Editing a nanobody against a DUF3297 family protein, one substitution at a time

The target is a DUF3297 family protein from the bacterium Aquincola, and the sequence used here may be only one domain of it. The binder is a nanobody, a single antibody domain that reaches its target mostly through three variable loops (CDR1, CDR2 and CDR3). Residues in both chains are numbered sequentially along the sequences shown, not by an antibody scheme.

Target sequence: MTDADNRPPLPDHLSIDPRSPHHVAAVFEHDIGIRFNGKEMTNVEEYCVSAGWVKVPAGKTLDRKGRPLLLQLKGKVEPFYR

Starting nanobody: EVQLQASGGGFVQPGGSLRLSCAASGANLGTYRKGWFRQAPGKEREFVSAISRGLGPGHYYADSVKGRFTISRDNSKNTVYLQMNSLRAEDTATYYCAWWLYTSGGDMYDYWGQGTQVTVSS

Predicted complex (target, then binder):
């Protein structure tokens, strides 16, 4: 963390769902990126660094009612602020 | 509270283009999916496209519109756009701007704007 960076640390476990116990509203005031196995990943809905997984919509799609079908992918997770 | 105002509908010939806008006022619900549903006469309302900011940019499309529609947002404004190209008669519907979220328990929280009509006809 640099002296000029006043953004809160990104947590080990984070969800976009405001009702999740892993939701931290303050970090979502900033743009967050996810690197997964060394490459940037989009459409991530939840991650855990220590457990090594992300949750993403299958096929990056939503159903006819706008609901995601989430898959858990195992690998190296590196969240970062843009 | 959150209020959504959709605009940009109209009449267009097959193969034409339209751009829909969804302007929002009130609270910014940054992790909600924001986008569009549509309903044609005699059919259920169906998902069209969404954008989310969350953990990397999220861009979502129904299979029927992939490659023809592009969703975007203006980060300095509270506005989401839907660029609709290569329009077909089957795209004729009332288009609704919405912000929504499904919880892990399956509940849905949503905000809806008034519909804007898109009619694709010769």
């Amino acid at each position: 963390m640099t002296d000029a960076d006043n953004r809160p640390p990104l947590p080990d476990h984070l969800s976009i769902d405001p009702r999740s116990p892993h939701h931290v509203a303050a970090v979502f005031e900033h743009d967050i990126g996810i690197r997964f196995n060394g490459k940037e990943m989009t459409n991530v809905e939840e991650y855990c660094v220590s457990a090594g997984w992300v949750k993403v919509p299958a096929g990056k799609t939503l159903d006819r009612k706008g609901r995601p079908l989430l898959l858990q992918l195992k690998g190296k997770v590196e969240p970062f602020y843009r | 509270e959150v209020q959504l105002q959709a605009s940009g509908g109209g009449f267009v010939q097959p193969g034409g283009s339209l751009r829909l806008s969804c302007a929002a006022s009130g609270a910014n619900l940054g992790t909600y999916r924001k986008g569009w549903f549509r309903q044609a006469p005699g059919k259920e309302r169906e998902f069209v496209s969404a954008i989310s900011r969350g953990l990397g940019p999220g861009h979502y499309y129904a299979d029927s519109v992939k490659g023809r529609f592009t969703i975007s947002r203006d980060n300095s404004k509270n506005t989401v756009y839907l660029q609709m190209n290569s329009l077909r008669a089957e795209d004729t519907a009332t288009y609704y701007c919405a912000w929504w979220l499904y919880t892990s328990g399956g509940d849905m929280y949503d905000y809806w704007g008034q519909g804007t009509q898109v009619t694709v006809s010769s």

The site on the target mixes two kinds of surface. One is greasy: I16, F28, I32, I34, V44 and Y47 lie close together, with L62 and P68 offering further nonpolar contact elsewhere. The other is charged: D17, D31 and E45 carry negative charge, while R19, R64, K65 and R67 carry positive charge. In the starting model, CDR2 covers much of the greasy patch, CDR3 runs along the loops around R19 and G66, and part of the nanobody framework rests on L62 and R64.

Everything below, complexes and verdicts alike, comes from computed structures and how favorable their interfaces look; nothing was measured at the bench. Each variant is compared with the parent, meaning the best design up to that point, and replaces it only if it is predicted to be better.

1. The first substitution is D to E at position 107, in CDR3. D107 makes no steady contact with the target. The D107E substitution is predicted to enhance affinity for the target, so it is carried forward into the parent. E107 makes no steady contact in this model either; the one gain is elsewhere, where the binder's Y102 now packs against the target's K65. Glutamate keeps the negative charge and is slightly longer, but the contacts don't really explain the improvement.

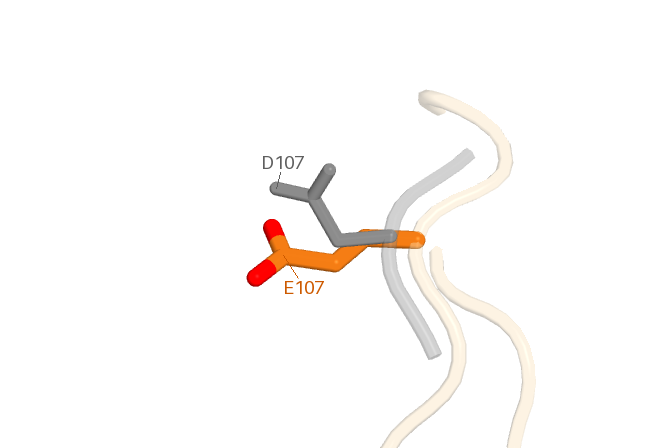
D107E in close-up, with the old side chain in gray and the new one in orange; no target residue, which would be blue, is close enough to be drawn. Dashes in these pictures mark polar contacts in a single prediction; the discussion ignores those that don't recur across predictions.

2. Next is R to F at position 33, in CDR1. R33 forms a salt bridge with the target's E45 and packs on L62 and P68. The R33F variant's predicted affinity probably sinks below the parent's, and the parent stays as it was. F33 still packs on L62 and P68, but the salt bridge is gone, as is the contact between Y102 and K65. The likely reason is that an aromatic ring can replace arginine's greasy contacts but not its positive charge, leaving E45 without its partner.

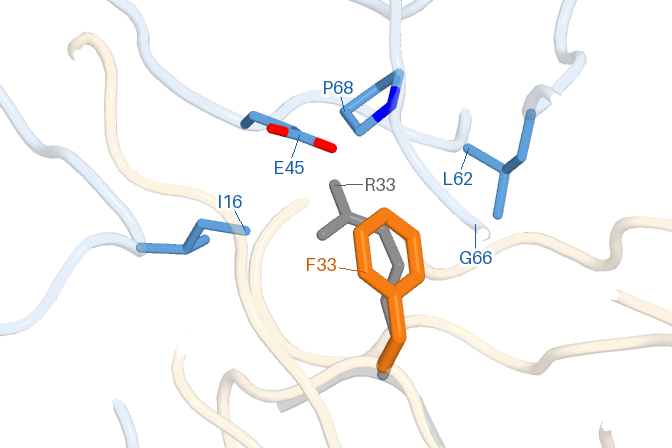
R33F in close-up, beside the target's E45, L62 and P68, with I16 and G66 nearby.

3. This variant changes G to L at position 56, in CDR2. G56 has no side chain to offer; its backbone hydrogen-bonds with the backbone of the target's I32. Scored by prediction, the G56L variant gets a clear verdict: strongly detrimental. The parent is kept. The model no longer settles on a trustworthy complex, so there are no new contacts to interpret. Leucine's bulk probably doesn't fit where the backbone runs this close to the target.

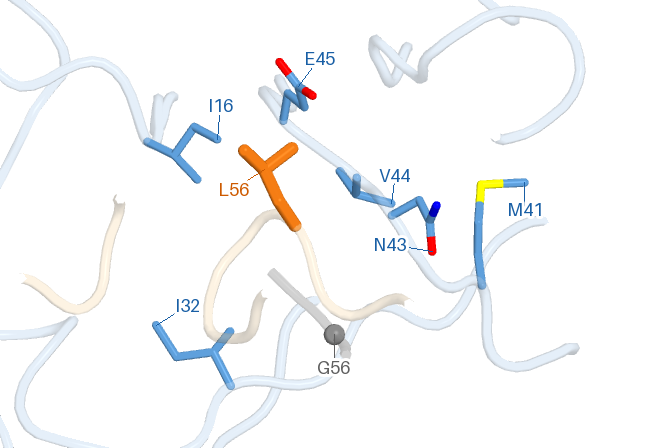
G56L laid onto the parent's pose, with the target's I16, I32, M41, N43, V44 and E45.

4. Two residues along in CDR2, G becomes L at position 58. G58 only grazes the target's N43. It is G58L whose predicted consequences for binding are reported here: binding worsens by a wide margin, and the substitution is dropped. Again no reliable complex emerges. A plausible reading is that a large, greasy side chain is a poor match for a spot beside polar N43, although G58's own contact was too slight to account for so large a drop.

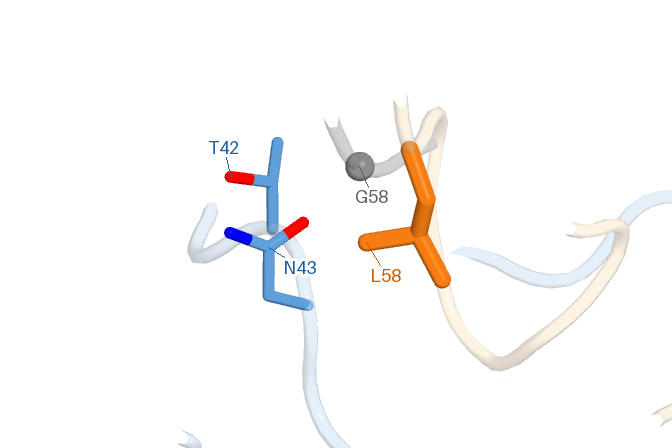
G58L in close-up, near the target's T42 and N43.

5. Position 33 comes up again, this time as R to P. The parent still has R33, with its salt bridge to E45 and its packing on L62 and P68. The R33P variant is predicted to bind the target far worse, so the parent is unchanged. The modelled complex is too uncertain to read. Proline has no charge to offer E45, and it also restricts the backbone, which may disturb CDR1 itself.

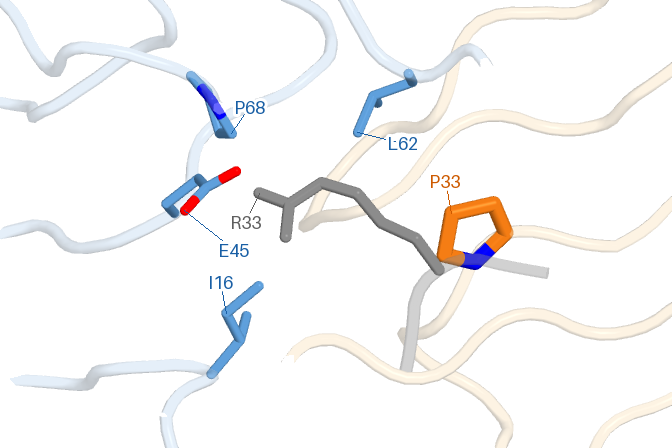
R33P in close-up, near the target's I16, E45, L62 and P68.

6. In CDR3, G becomes D at position 106. G106 lies next to the target's R67 and has only a faint contact with it. Introduced into the parent, G106D produces a large predicted loss in binding to the target, and it is not kept. No dependable pose comes out of the model. Charge alone would suggest the opposite result, since aspartate is negative and R67 positive. Perhaps the loop needs glycine's flexibility here, but the contacts cannot confirm that.

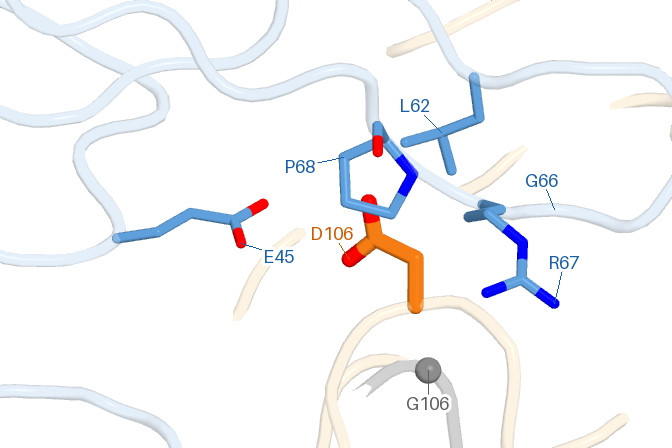
G106D laid onto the parent's pose, near the target's R67, with E45, L62, G66 and P68 around it.

7. The substitution here is R to Y at position 53, in CDR2. R53 forms a salt bridge with the target's D31. The R53Y substitution is predicted to be neutral with respect to affinity for the target; with no gain to justify a change, the parent keeps R53. Y53 makes no steady contact, and a few small contacts shift elsewhere, including the loss of Y102's packing on K65. The R53 salt bridge therefore seems to add little on its own, perhaps because it lies at a solvent-exposed edge where water competes for the charges.

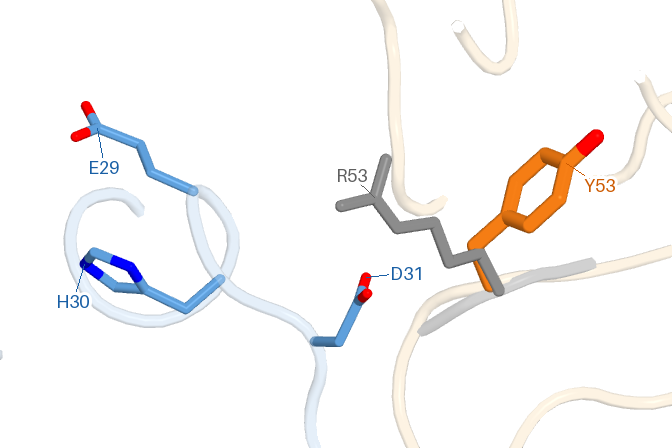
R53Y in close-up, near the target's E29, H30 and D31.

8. At position 30, in CDR1, G becomes N. G30 makes no steady contact with the target. The G30N variant's predicted affinity probably rises above the parent's, so the substitution is carried forward and the parent now has both N30 and E107. The N30 side chain hydrogen-bonds to the backbone of the target's F28. A small polar side chain has likely found a partner where glycine had nothing to offer.

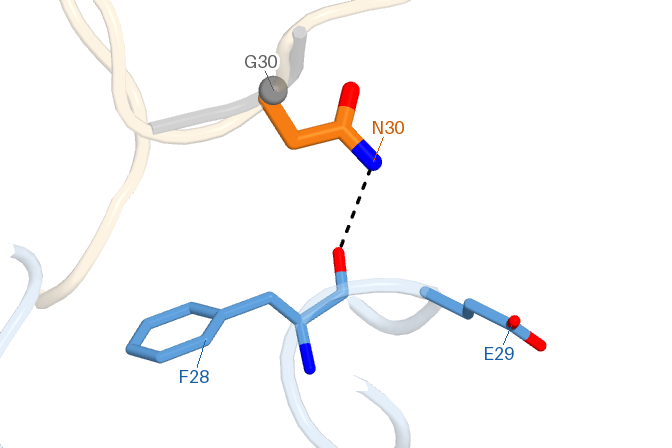
G30N in close-up, near the target's F28 and E29.

9. R53 is changed again, now to P. In the parent it still pairs with the target's D31. Scored by prediction, the R53P variant is judged strongly detrimental, and the parent stands. The model gives no complex worth interpreting. Tyrosine at this position also gave up the salt bridge, with no net effect, so losing the charge is unlikely to be the cause. Proline's restriction of the CDR2 backbone is the more likely culprit.

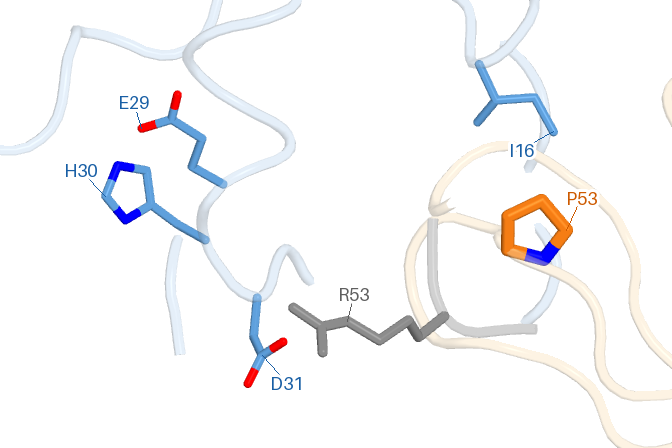
R53P in close-up, near the target's I16, E29, H30 and D31.

10. In CDR3, Y becomes R at position 102. The Y102 side chain hydrogen-bonds to the backbone of the target's K65, and its ring packs on G66, R67 and P68. It is Y102R whose predicted consequences for binding are reported here: binding worsens sharply, and the parent is retained. The whole pose shifts. R102 forms a salt bridge with E45 and still touches P68, but framework residues F37 and F47 lose contacts with K65, G66 and L62. One new charge pair probably cannot make up for the lost aromatic contact, especially as arginine now sits among positively charged neighbors.

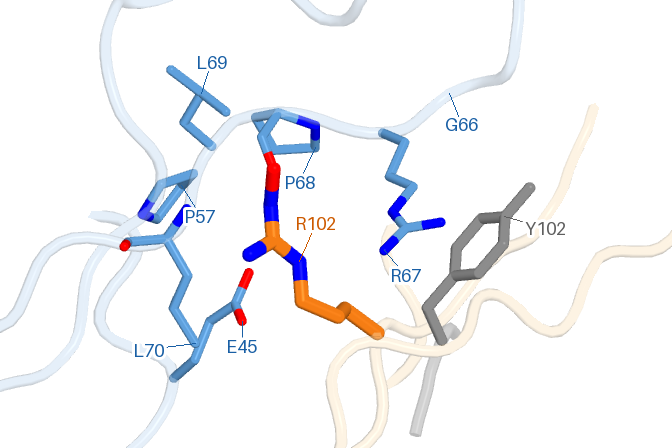
Y102R in close-up, with the target's E45, G66, R67 and P68, and P57, L69 and L70 nearby.

11. Position 33 returns once more, as R to N. R33's salt bridge with E45 is the contact at stake. The R33N variant is predicted to bind the target far worse, and it is set aside. No reliable pose is found. Asparagine is polar but uncharged and shorter than arginine, so it cannot form the same salt bridge. Phenylalanine, proline and asparagine all lack that charge, and all three are predicted to weaken binding.

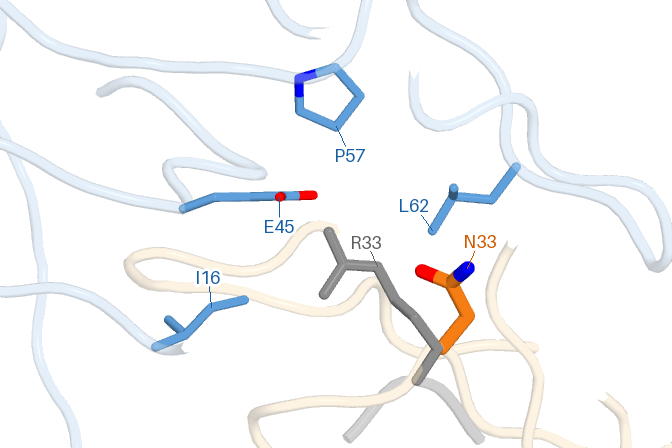
R33N in close-up, near the target's I16, E45, P57 and L62.

12. This variant turns P into G at position 57, in CDR2. The backbone of P57 hydrogen-bonds with the backbone of the target's N43. Introduced into the parent, P57G produces a large predicted loss in binding to the target, so P57 stays. The bond to N43 survives, and R53 and R73 pick up new contacts with E29 and D31, while L55 loses its packing on E45 and Y60 its packing on P57 of the target. Since the position's own bond is intact, the damage may come from glycine loosening a loop that proline keeps in shape.

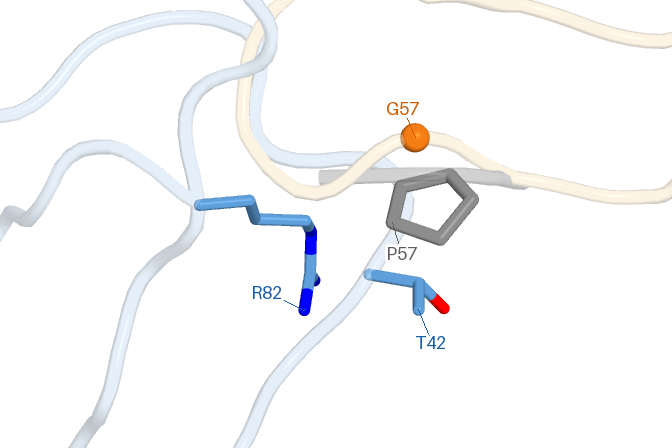
P57G in close-up, near the target's T42 and R82.

13. In CDR3, T becomes I at position 103. T103 packs on the target's D17. The T103I substitution is predicted to reduce affinity for the target substantially, and it goes no further. I103 still packs on D17, but N30 loses its hydrogen bond to F28, F47 loses its contact with G66, and L55 no longer reaches L14. A likely factor is that a purely greasy side chain suits a charged neighbor less well than threonine, which has a hydroxyl group.

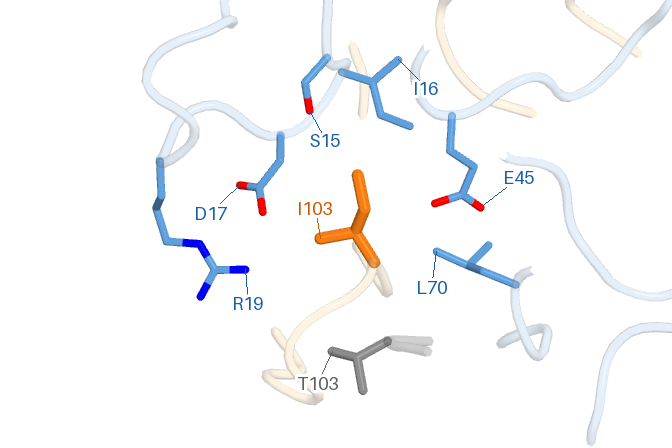
T103I with the parent laid onto the new pose, near the target's D17 and R19, with S15, I16, E45 and L70 also drawn.

14. At position 55, in CDR2, L becomes D. L55 reaches deep into the greasy patch, packing on L14, I16, F28, I32, I34, V44 and Y47 as well as E45 and E46, and its backbone hydrogen-bonds with that of V44. The L55D variant's predicted affinity probably sinks far below the parent's, and L55 is kept. D55 loses all of those contacts and instead forms a salt bridge with R82, while T31, R53 and G56 also lose bonds to the target. Putting a charge where the target offers mostly nonpolar surface is the likely cause.

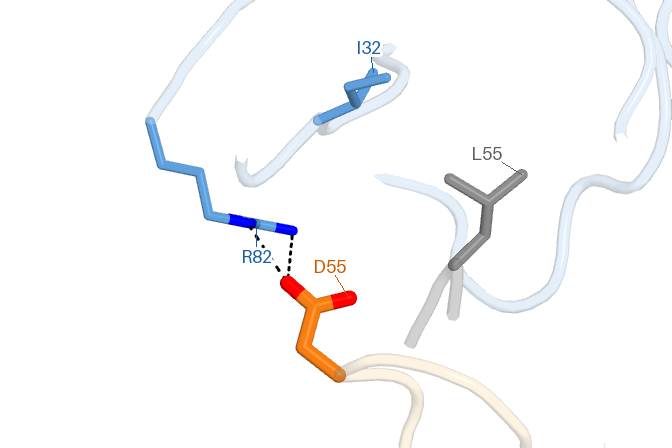
L55D with the parent laid onto the new pose, near the target's I32 and R82.

15. Position 56 is tried again, now as G to R. G56's backbone hydrogen bond with I32 is the contact to watch. Scored by prediction, the G56R variant is judged strongly detrimental, and the parent stays. The model cannot place the variant with any confidence. Leucine fared just as badly here, and since one side chain is greasy and the other charged, size is the simplest shared explanation.

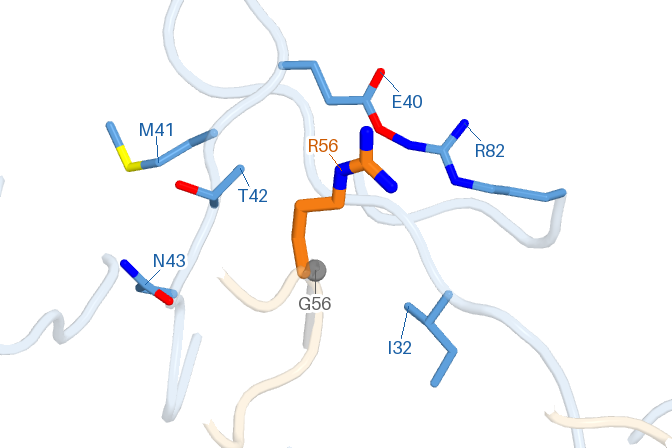
G56R in close-up, near the target's I32, M41, T42 and N43, with E40 and R82 also drawn.

16. Here A becomes D at position 50, at the start of CDR2. A50 has only a light contact with the target's L62. It is A50D whose predicted consequences for binding are reported here: binding worsens greatly, and A50 remains. No trustworthy complex results. Aspartate places a negative charge beside a greasy leucine that cannot pair with it, which probably contributes to the loss.

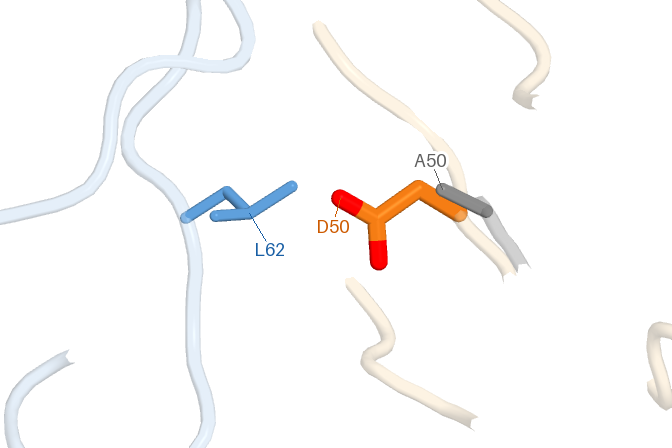
A50D laid onto the parent's pose, beside the target's L62.

17. Position 102 is revisited, with Y changed to D. As before, Y102 bonds to the backbone of K65 and packs on G66, R67 and P68. The Y102D variant is predicted to bind the target far worse, and Y102 is retained. The pose cannot be trusted. A negative charge might seem welcome near K65 and R67, yet aspartate does as badly as arginine did. What the two share is the loss of the aromatic ring, so that is the likelier reason.

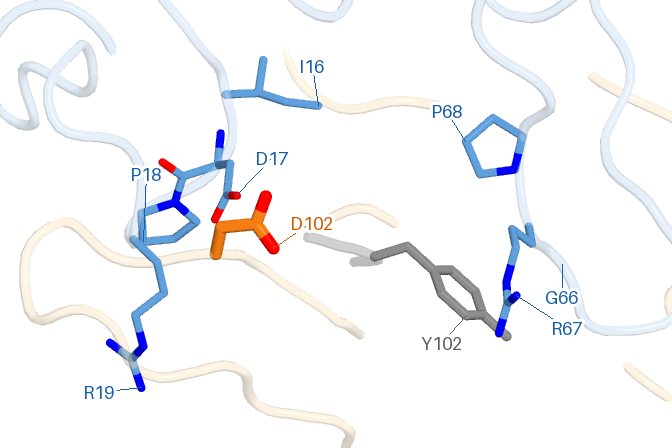
Y102D laid onto the parent's pose, near the target's G66, R67 and P68, with I16, D17, P18 and R19 also drawn.

18. In CDR2, G becomes R at position 54. G54 lightly touches the target's I16, F28 and I32. Introduced into the parent, G54R produces a large predicted loss in binding to the target, and the parent is unchanged. Again there is no reliable complex. A long, charged side chain is probably both too big and too polar for a place beside three greasy residues.

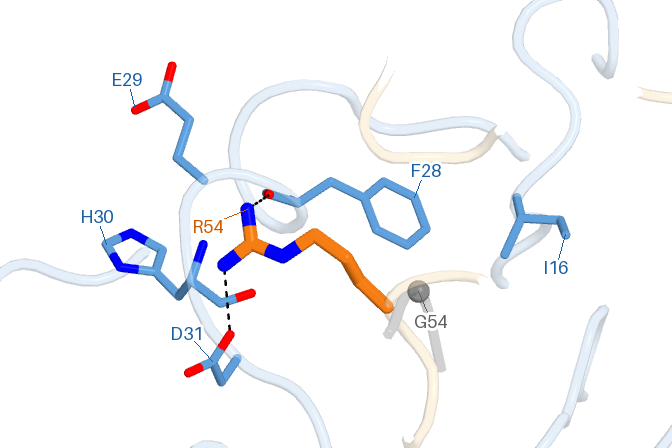
G54R in close-up, near the target's I16, F28, E29, H30 and D31.

19. At position 101, in CDR3, L becomes V. L101 packs on the target's I16 and P18. The L101V substitution is predicted to enhance affinity for the target, so it joins the parent. V101 keeps both contacts. Around it, T31 now packs on H23, T103 on R19 and Y109 on P18, although T31 loses its hydrogen bond to the backbone of I16. The smaller side chain may let its neighbors sit closer, but that is only an inference.

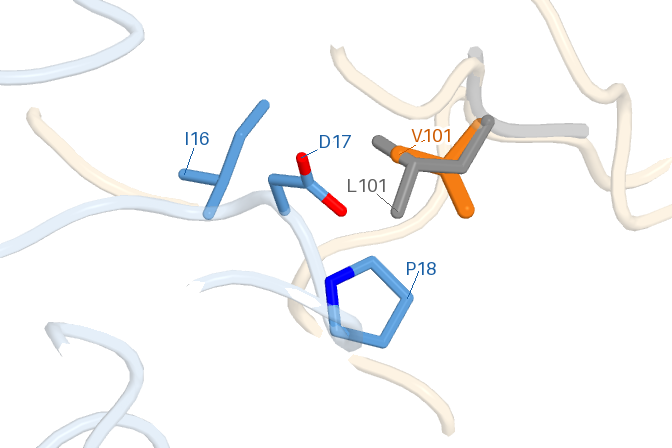
L101V in close-up, near the target's I16, D17 and P18.

That makes the last parent the overall best: the starting nanobody with G30N, L101V and D107E, predicted to bind far better than the original.

Final nanobody: EVQLQASGGGFVQPGGSLRLSCAASGANLNTYRKGWFRQAPGKEREFVSAISRGLGPGHYYADSVKGRFTISRDNSKNTVYLQMNSLRAEDTATYYCAWWVYTSGGEMYDYWGQGTQVTVSS

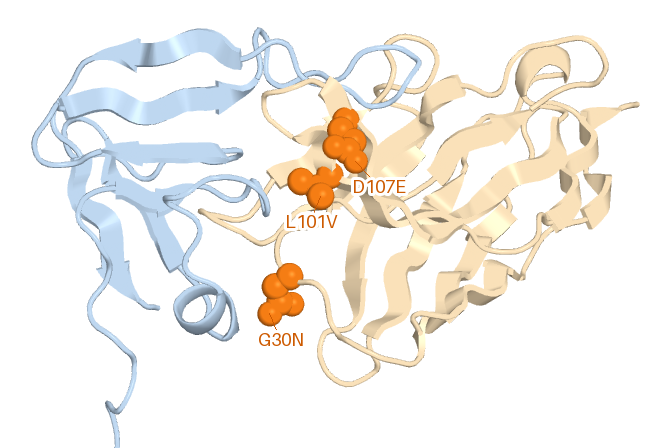
The whole final complex, with the target in pale blue, the binder in pale orange and the side chains that differ from the start shown as orange spheres.

What does this target want from a binder? The predictions favor a greasy residue at the center, and L55 fills that role: it covers the patch formed by I16, F28, I32, I34, V44 and Y47, and a charge in its place is expected to be costly. Around it, CDR2 should stay slim and keep its shape. Glycine is favored at 54, 56 and 58, where every larger side chain tried looks harmful, and proline is favored at 57. A50, beside L62, should not become aspartate.

Position 33 calls for a positive charge to meet E45. Phenylalanine, which keeps the greasy contacts, is predicted to do less harm than asparagine or proline, but it still falls short of arginine. Position 53 is more forgiving: arginine and tyrosine look equivalent, while proline should be avoided. At position 30, asparagine is favored for its bond to the backbone of F28.

In CDR3, position 102 wants an aromatic residue, and tyrosine also bonds to the backbone of K65; neither charge tried there is an adequate substitute. Position 101 wants a modest greasy side chain against I16 and P18, with valine preferred to leucine. Threonine is favored over isoleucine at 103, and glycine over aspartate at 106. Glutamate is favored at 107. In the final model it forms a salt bridge with R19, but that contact was absent when the substitution was first made, so it cannot be credited with the original gain.

The broad lesson is to match greasy with greasy and charge with opposite charge, while leaving the tight backbone contacts room. Charge matching alone is not enough, as positions 102 and 106 suggest. Whether the final design truly binds is a question only an experiment can answer.